Scientist: We have a nanobody against a DUF953 domain-containing protein from an unclassified Gemella.

The target sequence is: MMQTFEENIKNFLKIISDDAQNKLSTEEGAIVFVGRSSCPFCRKFAPKLKNVVDQLEKNVYFVDSENVFDNNLVSFREKYNIKTVPALLILKNNEVKVVMDSSLSEKEIENFILA

The starting nanobody is: QVQLVESGGGLVQAGGSLRLSCAASRSDFSTYYIGWYRQAPGKQRELVADISSDGIANYADSVKGRFTIARDNAKNTAYLQMNSLKPEDTAVYYCNALRDGPDPVELWGQGTQVTVSS

This is the structural model for those sequences.
């Protein structure tokens, strides 16, 4: 199960929260996934996200919510109102959109990313 | 606010057993995914075992065959039975409750120390 999560995110770029905050402030279209391998809902969400972004040929930045060495993680999550994981964020038109719903279908994930 | 309370930790010799309890103060306990995590000094917190709302359990490879997770929805309590304890099991053990959906919830307990002496 945790091994399957890592396989699904292996092509995502793992970054710390400070870097994610910079991407969400400066890189139009940046996609950030916040989650952890120990969360069953993150394990449910990750394969769907992988399939969508592989098909769209888009990169995803991954922030590990269990990274004890990520000192800005609490502040980062407060800034974007990330109360639970999995969370998917995108910078669009200088606005950060956030969704926290592991039950989204692949089509709904695609719609969130492209809208 | 913490609405999960862990108990049952303590000092035990290698080969011994402990039973951890996670008591919830919420009446909707039966809707949650319940997990036990542990964190040793200087290490990442790791999932040890979890149990779904309908009673399906999963275990980390390092504890399979030694630990058993269970839930008693009538008592709003989850349990972790830990047998054949090893010094490597020494950690703070945390209870976690998760609910998915349009009203997602995540709760953590304060933790209980387990120390296994050789």
């Amino acid at each position: 199960m945790m091994q399957t999560f890592e396989e699904n995110i292996k092509n995502f770029l793992k970054i710390i929260s400070d870097d994610a905050q910079n991407k969400l402030s400066t890189e139009e279209g940046a996609i950030v996934f916040v989650g952890r391998s120990s969360c069953p809902f993150c394990r449910k969400f990750a394969p769907k996200l992988k399939n969508v972004v592989d098909q769209l040929e888009k990169n995803v930045y991954f922030v590990d919510s269990e990274n004890v060495f990520d000192n800005n993680l609490v502040s980062f999550r407060e800034k974007y109102n990330i109360k639970t994981v999995p969370a998917l964020l995108i910078l669009k038109n200088n606005e950060v959109k956030v969704v926290m719903d592991s039950s989204l279908s692949e089509k709904e994930i695609e719609n969130f990313i492209l809208a | 606010q913490v609405q999960l309370v862990e108990s049952g930790g303590g000092l035990v010799q290698a080969g011994g057993s402990l039973r951890l309890s996670c008591a919830a103060s919420r009446s909707d306990f039966s809707t949650y995914y319940i997990g036990w995590y542990r964190q040793a000094p200087g290490k990442q917190r790791e999932l040890v075992a979890d149990i779904s709302s309908d009673g399906i359990a999963n275990y980390a490879d390092s504890v399979k065959g030694r630990f058993t997770i269970a839930r008693d929805n009538a008592k709003n309590t989850a349990y972790l039975q830990m047998n054949s304890l090893k010094p490597e099991d020494t950690a703070v053990y945390y209870c976690n409750a998760l609910r998915d959906g349009p009203d997602p919830v995540e709760l953590w307990g304060q933790g209980t120390q387990v120390t296994v002496s050789s």

Numbering each chain sequentially rather than by an antibody scheme, how does the binder sit?

Colleague: All structures and binding effects here are computed, with no experimental measurements behind them. The binder's Y33 in CDR1 and L98 in CDR3 rest against target P40 and F41. Framework Y37 and L47 meet target S38, while Q44 reaches target V68. Further along CDR3, D100 touches target F41, K44 and S102, P104 lies against target T84, and E106 forms a salt bridge with target R36.

Scientist: How does P102R, in CDR3, affect the favourability of binding?

Colleague: Predicted binding is about the same. Neither proline nor arginine holds a steady target contact, so the new charge apparently finds no partner. The parent sequence, our best design so far, stays as it is.

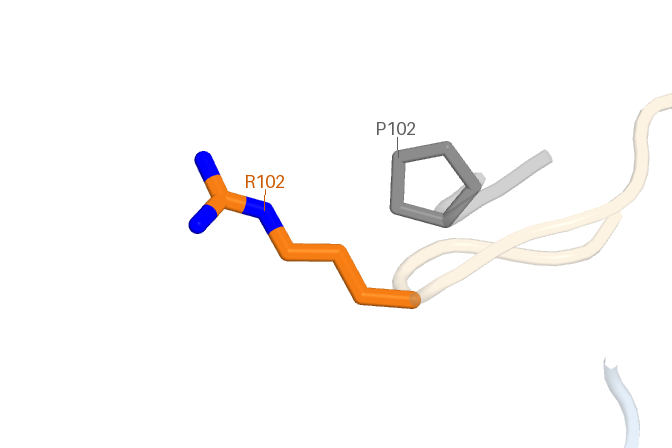
P102R, with no target residue near enough to draw; close-ups show old side chains in gray, new ones in orange and target residues in blue. Each close-up shows one of several predicted models, with close polar atoms joined by dashes; some don't hold up in repeat predictions, and the text doesn't count them.

Scientist: What consequence does Y33F with E106R have?

Colleague: Predicted binding becomes weaker, and the variant has no reliable pose. Phenylalanine keeps the ring that meets target P40 and F41 but drops the hydroxyl. Arginine puts a positive charge where glutamate pairs with target R36. Repulsion is plausible, but the two swaps cannot be separated.

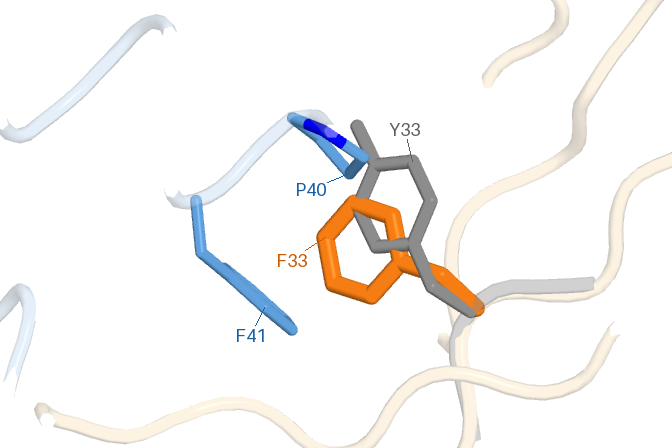
Y33F overlaid on the parent's pose, beside target P40 and F41.

Scientist: How would you characterise the impact of D100V on the bound state?

Colleague: It is destabilised in the prediction, with no dependable placement. Valine can reproduce neither the aspartate's salt bridge to target K44 nor its hydrogen bond to target S102, and its branched shape may fit poorly.

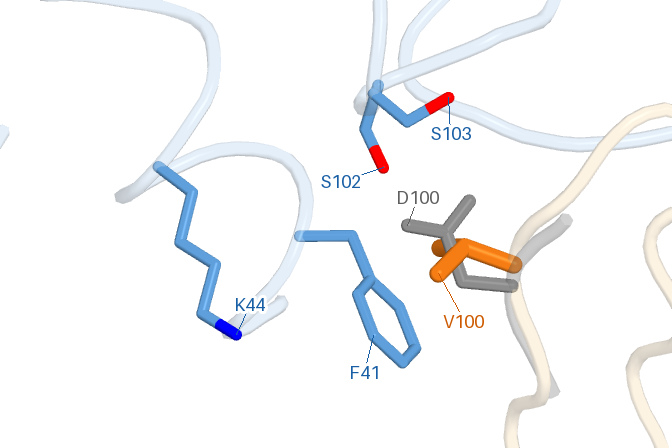
D100V with target F41, K44, S102 and S103.

Scientist: If the parent sequence acquires D100T, which way does binding move?

Colleague: Downward, by the prediction, and the pose is again uncertain. Threonine offers a hydroxyl but branches next to the backbone as valine does, so shape may matter more than polarity.

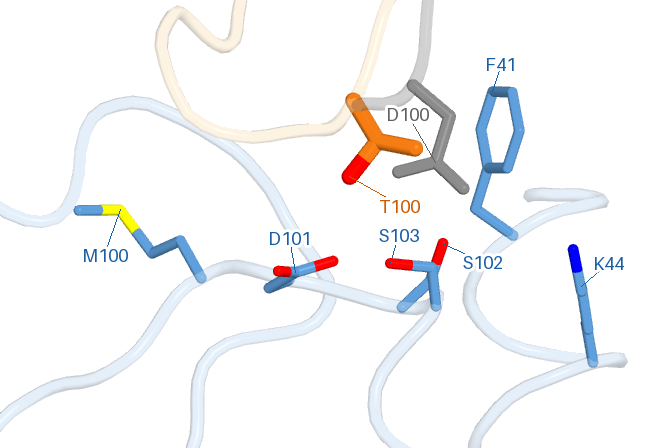
D100T with target F41, K44, D101 and S102.

Scientist: Is it true that D100N leaves binding unaffected?

Colleague: No, predicted binding rises, and this becomes the parent sequence. Asparagine still packs against target F41 and hydrogen-bonds to target S102, now through that residue's backbone too. The salt bridge to target K44 goes, but so does the like charge near target D101, probably a worthwhile trade. Elsewhere, the binder's N96 gains a hydrogen bond to target R36.

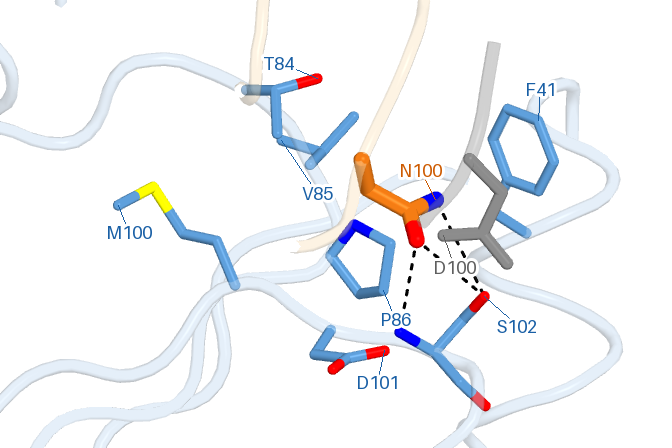
D100N with target F41, M100, D101 and S102.

Scientist: What does R99S, next door, do to the favourability of binding?

Colleague: Predicted favourability falls sharply, and no convincing pose emerges. R99 hydrogen-bonds to target T84 through its backbone, which serine also has, so the contacts don't explain this. The arginine may help shape CDR3.

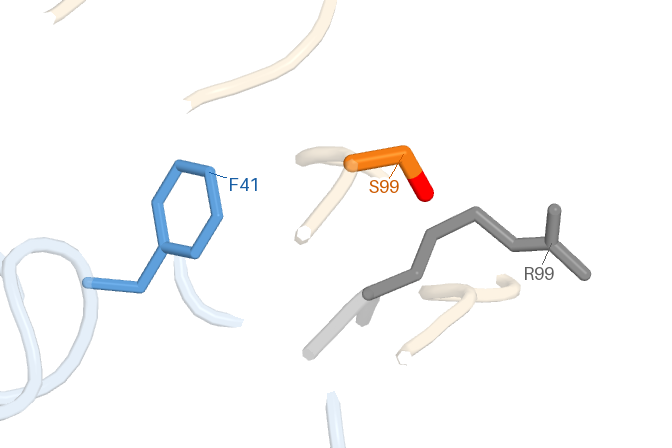
R99S with target F41.

Scientist: What follows from N100G?

Colleague: Predicted binding becomes stronger, so glycine is carried forward. It gives up the asparagine's hydrogen bonds and only grazes target F41 and S102, but the backbone of the binder's G101 now hydrogen-bonds to target S102. I infer that a smaller, more flexible residue lets the loop settle better.

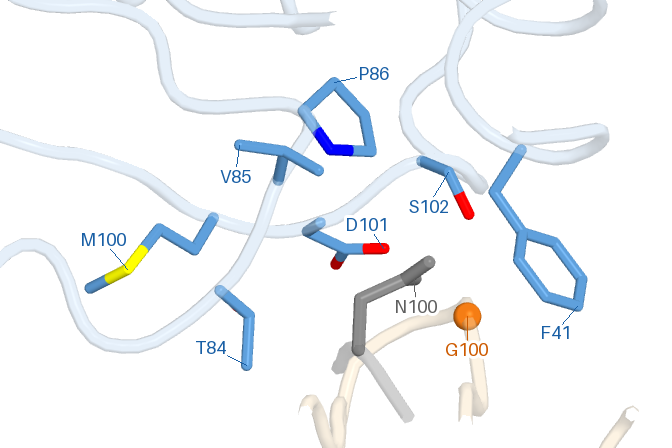
N100G with target F41, V85, D101 and S102.

Scientist: How does the bound state respond to G101A?

Colleague: It is greatly destabilised in the model. Alanine touches target D101, but the backbone hydrogen bond to target S102 disappears, and the binder's P104 loses contact with target M100. Even a methyl group may disturb a turn that suits glycine.

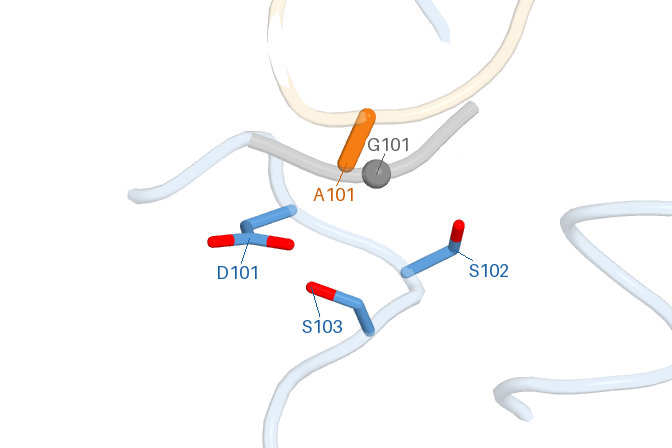
G101A with target D101, S102 and S103.

Scientist: Suppose the parent sequence takes Y33G and G101R. Where does binding go?

Colleague: Steeply downward, the prediction says, without a trustworthy pose. One swap removes the ring lying on target P40 and F41; the other puts a long side chain on the turn beside target S102. Either could be responsible.

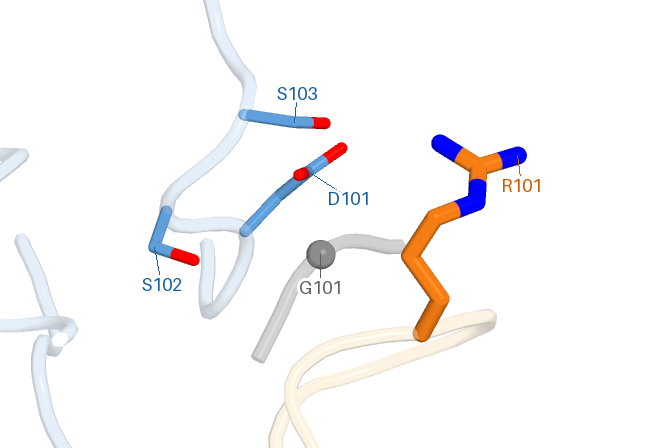
G101R overlaid on the parent's pose, beside target D101, S102 and S103.

Scientist: Would G100L leave binding unaffected?

Colleague: No, predicted binding drops a long way, and the placement is unresolved. Leucine might seem a natural partner for target F41, but glycine's light touch there and on target S102 need not mean there is room to fill.

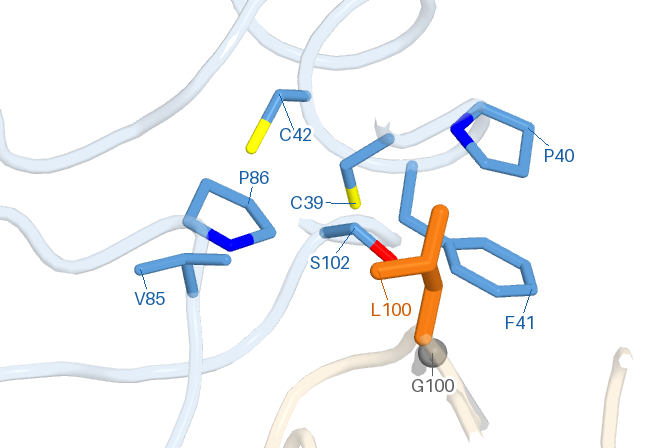
G100L overlaid on the parent's pose, near target F41, V85 and S102.

Scientist: How is favourability affected by P104I with V105S, later in CDR3?

Colleague: It goes down heavily in the prediction, leaving no firm pose. P104 packs against target T84 and M100, while V105 just brushes T84. Losing proline's rigidity could loosen the loop, though the more polar serine may contribute too.

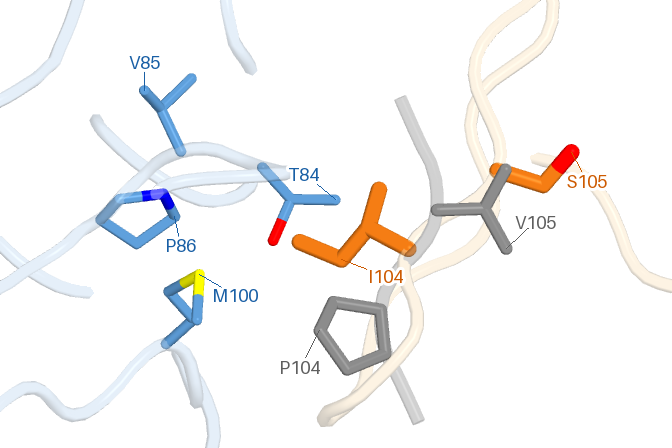
P104I and V105S with target T84, V85, P86 and M100.

Scientist: What is the consequence of L98F with E106F?

Colleague: Predicted binding becomes much weaker, with no reliable arrangement. In the parent, L98 fits against target C39 and F41, and E106 pairs with target R36 and R77. One ring may crowd the first site and the other cannot form salt bridges, but neither swap is isolated.

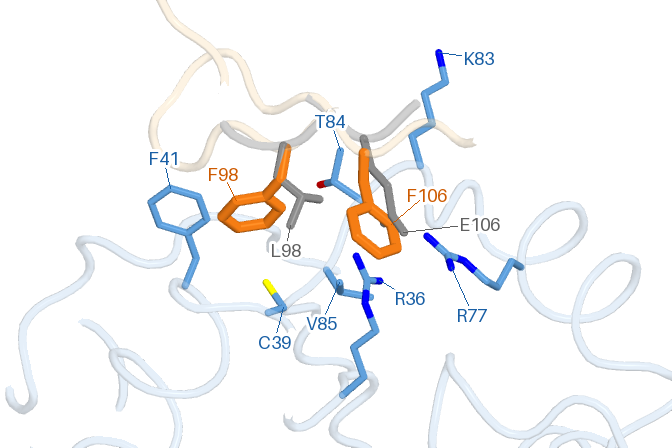
L98F and E106F overlaid on the parent's pose, near target R36, C39, F41 and R77.

Scientist: How would you describe the bound state with G101S and E106R?

Colleague: Strongly destabilised, as modelled, and its pose is undetermined. Serine adds a side chain to the turn contacting target S102, while arginine replaces an acid facing target R36 and R77. Both could plausibly hurt.

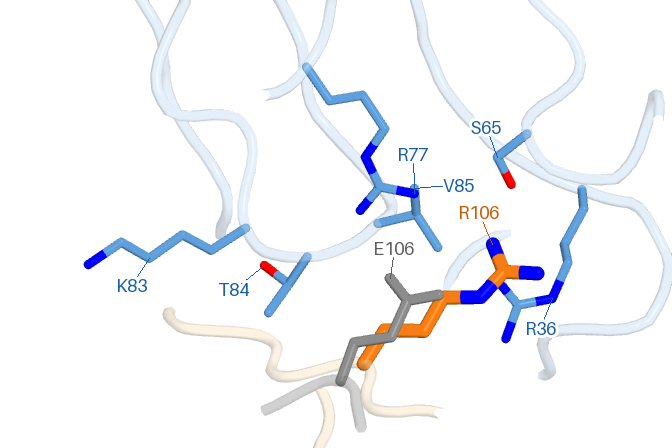
E106R overlaid on the parent's pose, near target R36, R77 and T84.

Scientist: If the parent sequence gains L98I and P102R, which direction does binding take?

Colleague: Upward in the prediction, and both swaps are carried forward. Isoleucine keeps leucine's contacts with target C39 and F41. Where proline only rested against target D101, arginine adds a backbone hydrogen bond to it and salt bridges to target D101 and E108. That charge match is an appealing explanation, but P102R alone made no difference in the starting design, and neither swap appears singly in this background.

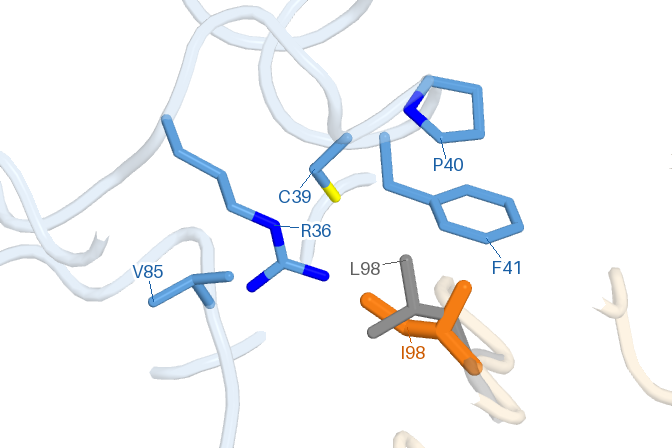
L98I with target C39, P40, F41 and V85.

Scientist: Is binding indifferent to D50A, in CDR2?

Colleague: Yes, predicted binding is essentially unaffected, and the parent keeps D50. Aspartate only skims target S38, and alanine makes no lasting contact. The binder's R102 loses its bridge to target E108 and Y33 its contact with target F41, while minor packing appears elsewhere, so those two contacts may be dispensable.

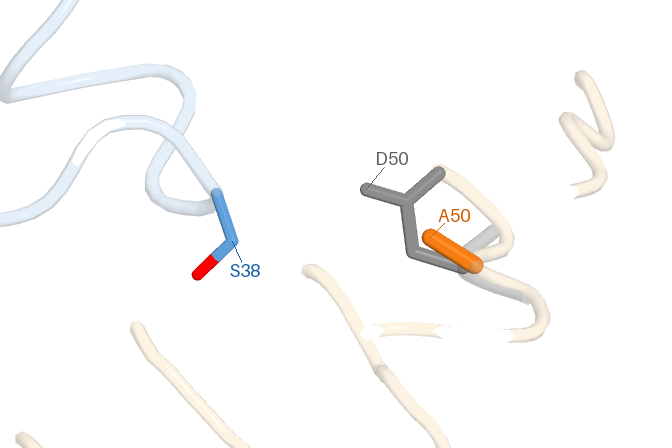
D50A with target S38.

Scientist: What happens to favourability with G100L and E106L together?

Colleague: Computed favourability plunges, and the binder has no settled placement. The variant adds bulk beside target F41 and S102 and removes the salt bridge to target R36. G100L was already very damaging alone, so this says little about E106L.

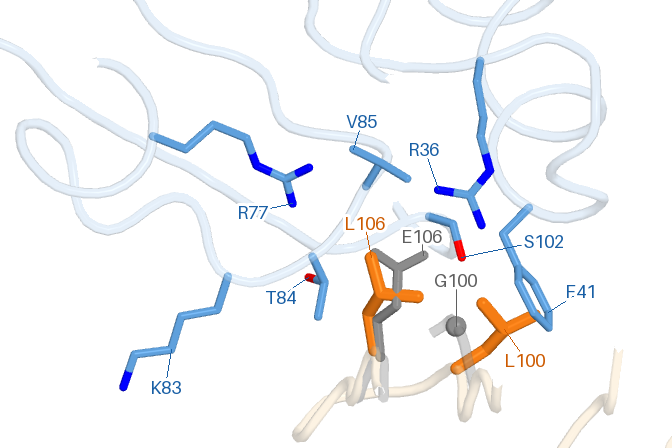
G100L and E106L overlaid on the parent's pose, near target R36, F41 and S102.

Scientist: What do G101H and R102Q mean for binding?

Colleague: It is predicted to become far weaker. Histidine packs against target F41 and S103, and the backbone bonding to target S102 shifts from the binder's position 101 to G100. Glutamine keeps none of arginine's contacts with target D101 and E108, and the binder's I98 leaves target C39. The new contacts apparently don't compensate, though the blame cannot be divided.

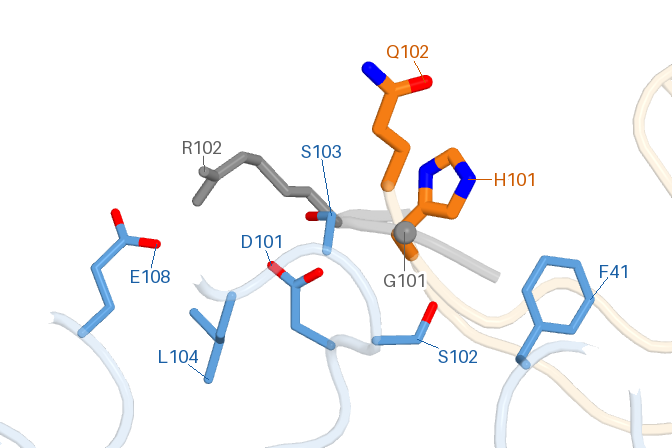
G101H and R102Q with target F41, D101, S102, S103 and E108.

Scientist: What is the impact of G100Y on the bound state?

Colleague: It is severely destabilised in the prediction, with no credible pose. Tyrosine could in principle stack with target F41, but it probably needs far more space than glycine occupies beside target S102.

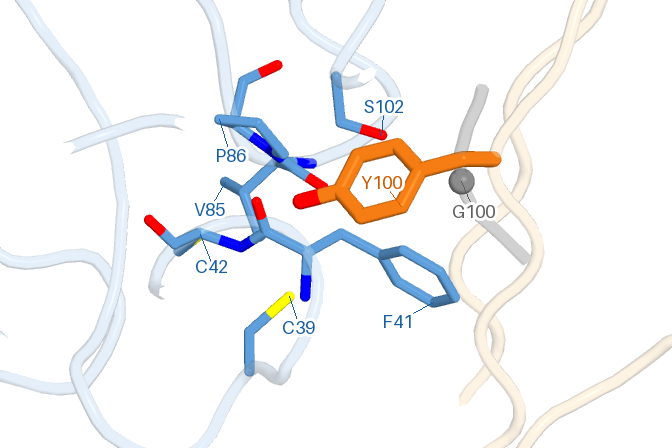
G100Y overlaid on the parent's pose, near target C39, F41, V85 and S102.

Scientist: And if the parent sequence acquires G100I, where does binding move?

Colleague: Far downward, as predicted, and the pose is uncertain. Isoleucine brings both bulk and branching to the spot by target F41 and S102. Across this position, the pattern suggests that an unbranched, compact polar side chain can fit, but none at all fits better.

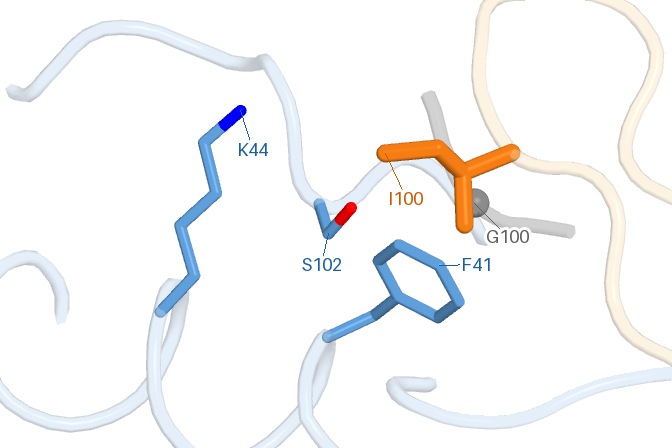
G100I with target F41, K44 and S102.

Scientist: Which design comes out best overall?

Colleague: The one carrying L98I, D100G and P102R, all in CDR3. Its predicted binding is far better than the starting design's, and its interface is modelled with confidence.

Its sequence is: QVQLVESGGGLVQAGGSLRLSCAASRSDFSTYYIGWYRQAPGKQRELVADISSDGIANYADSVKGRFTIARDNAKNTAYLQMNSLKPEDTAVYYCNAIRGGRDPVELWGQGTQVTVSS

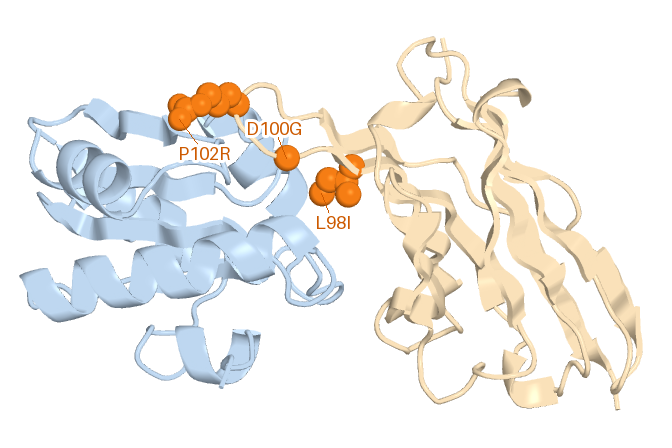
The final complex, with the target in pale blue, the binder in pale orange and side chains that differ from the start as orange spheres.

Scientist: So what does this target want from a binder?

Colleague: The predictions favour nonpolar cover for target C39, P40 and F41, supplied by the binder's Y33 and aliphatic I98. They favour glycines at binder positions 100 and 101, letting the backbone bond to target S102. The best design also matches charges, with R102 facing target D101 and E108 and E106 facing target R36, and rests P104 on target T84 and M100, although variants at those positions don't isolate a benefit. Framework Y37 and L47 hold target S38 and Q44 meets target V68 and F69, none of them varied.

The predictions argue against bulky or beta-branched residues at binder position 100, even a methyl at 101, and trading R99 for serine. Every variant replacing Y33, P104 or E106 also fares worse, but always alongside another swap, so keeping them is the cautious choice.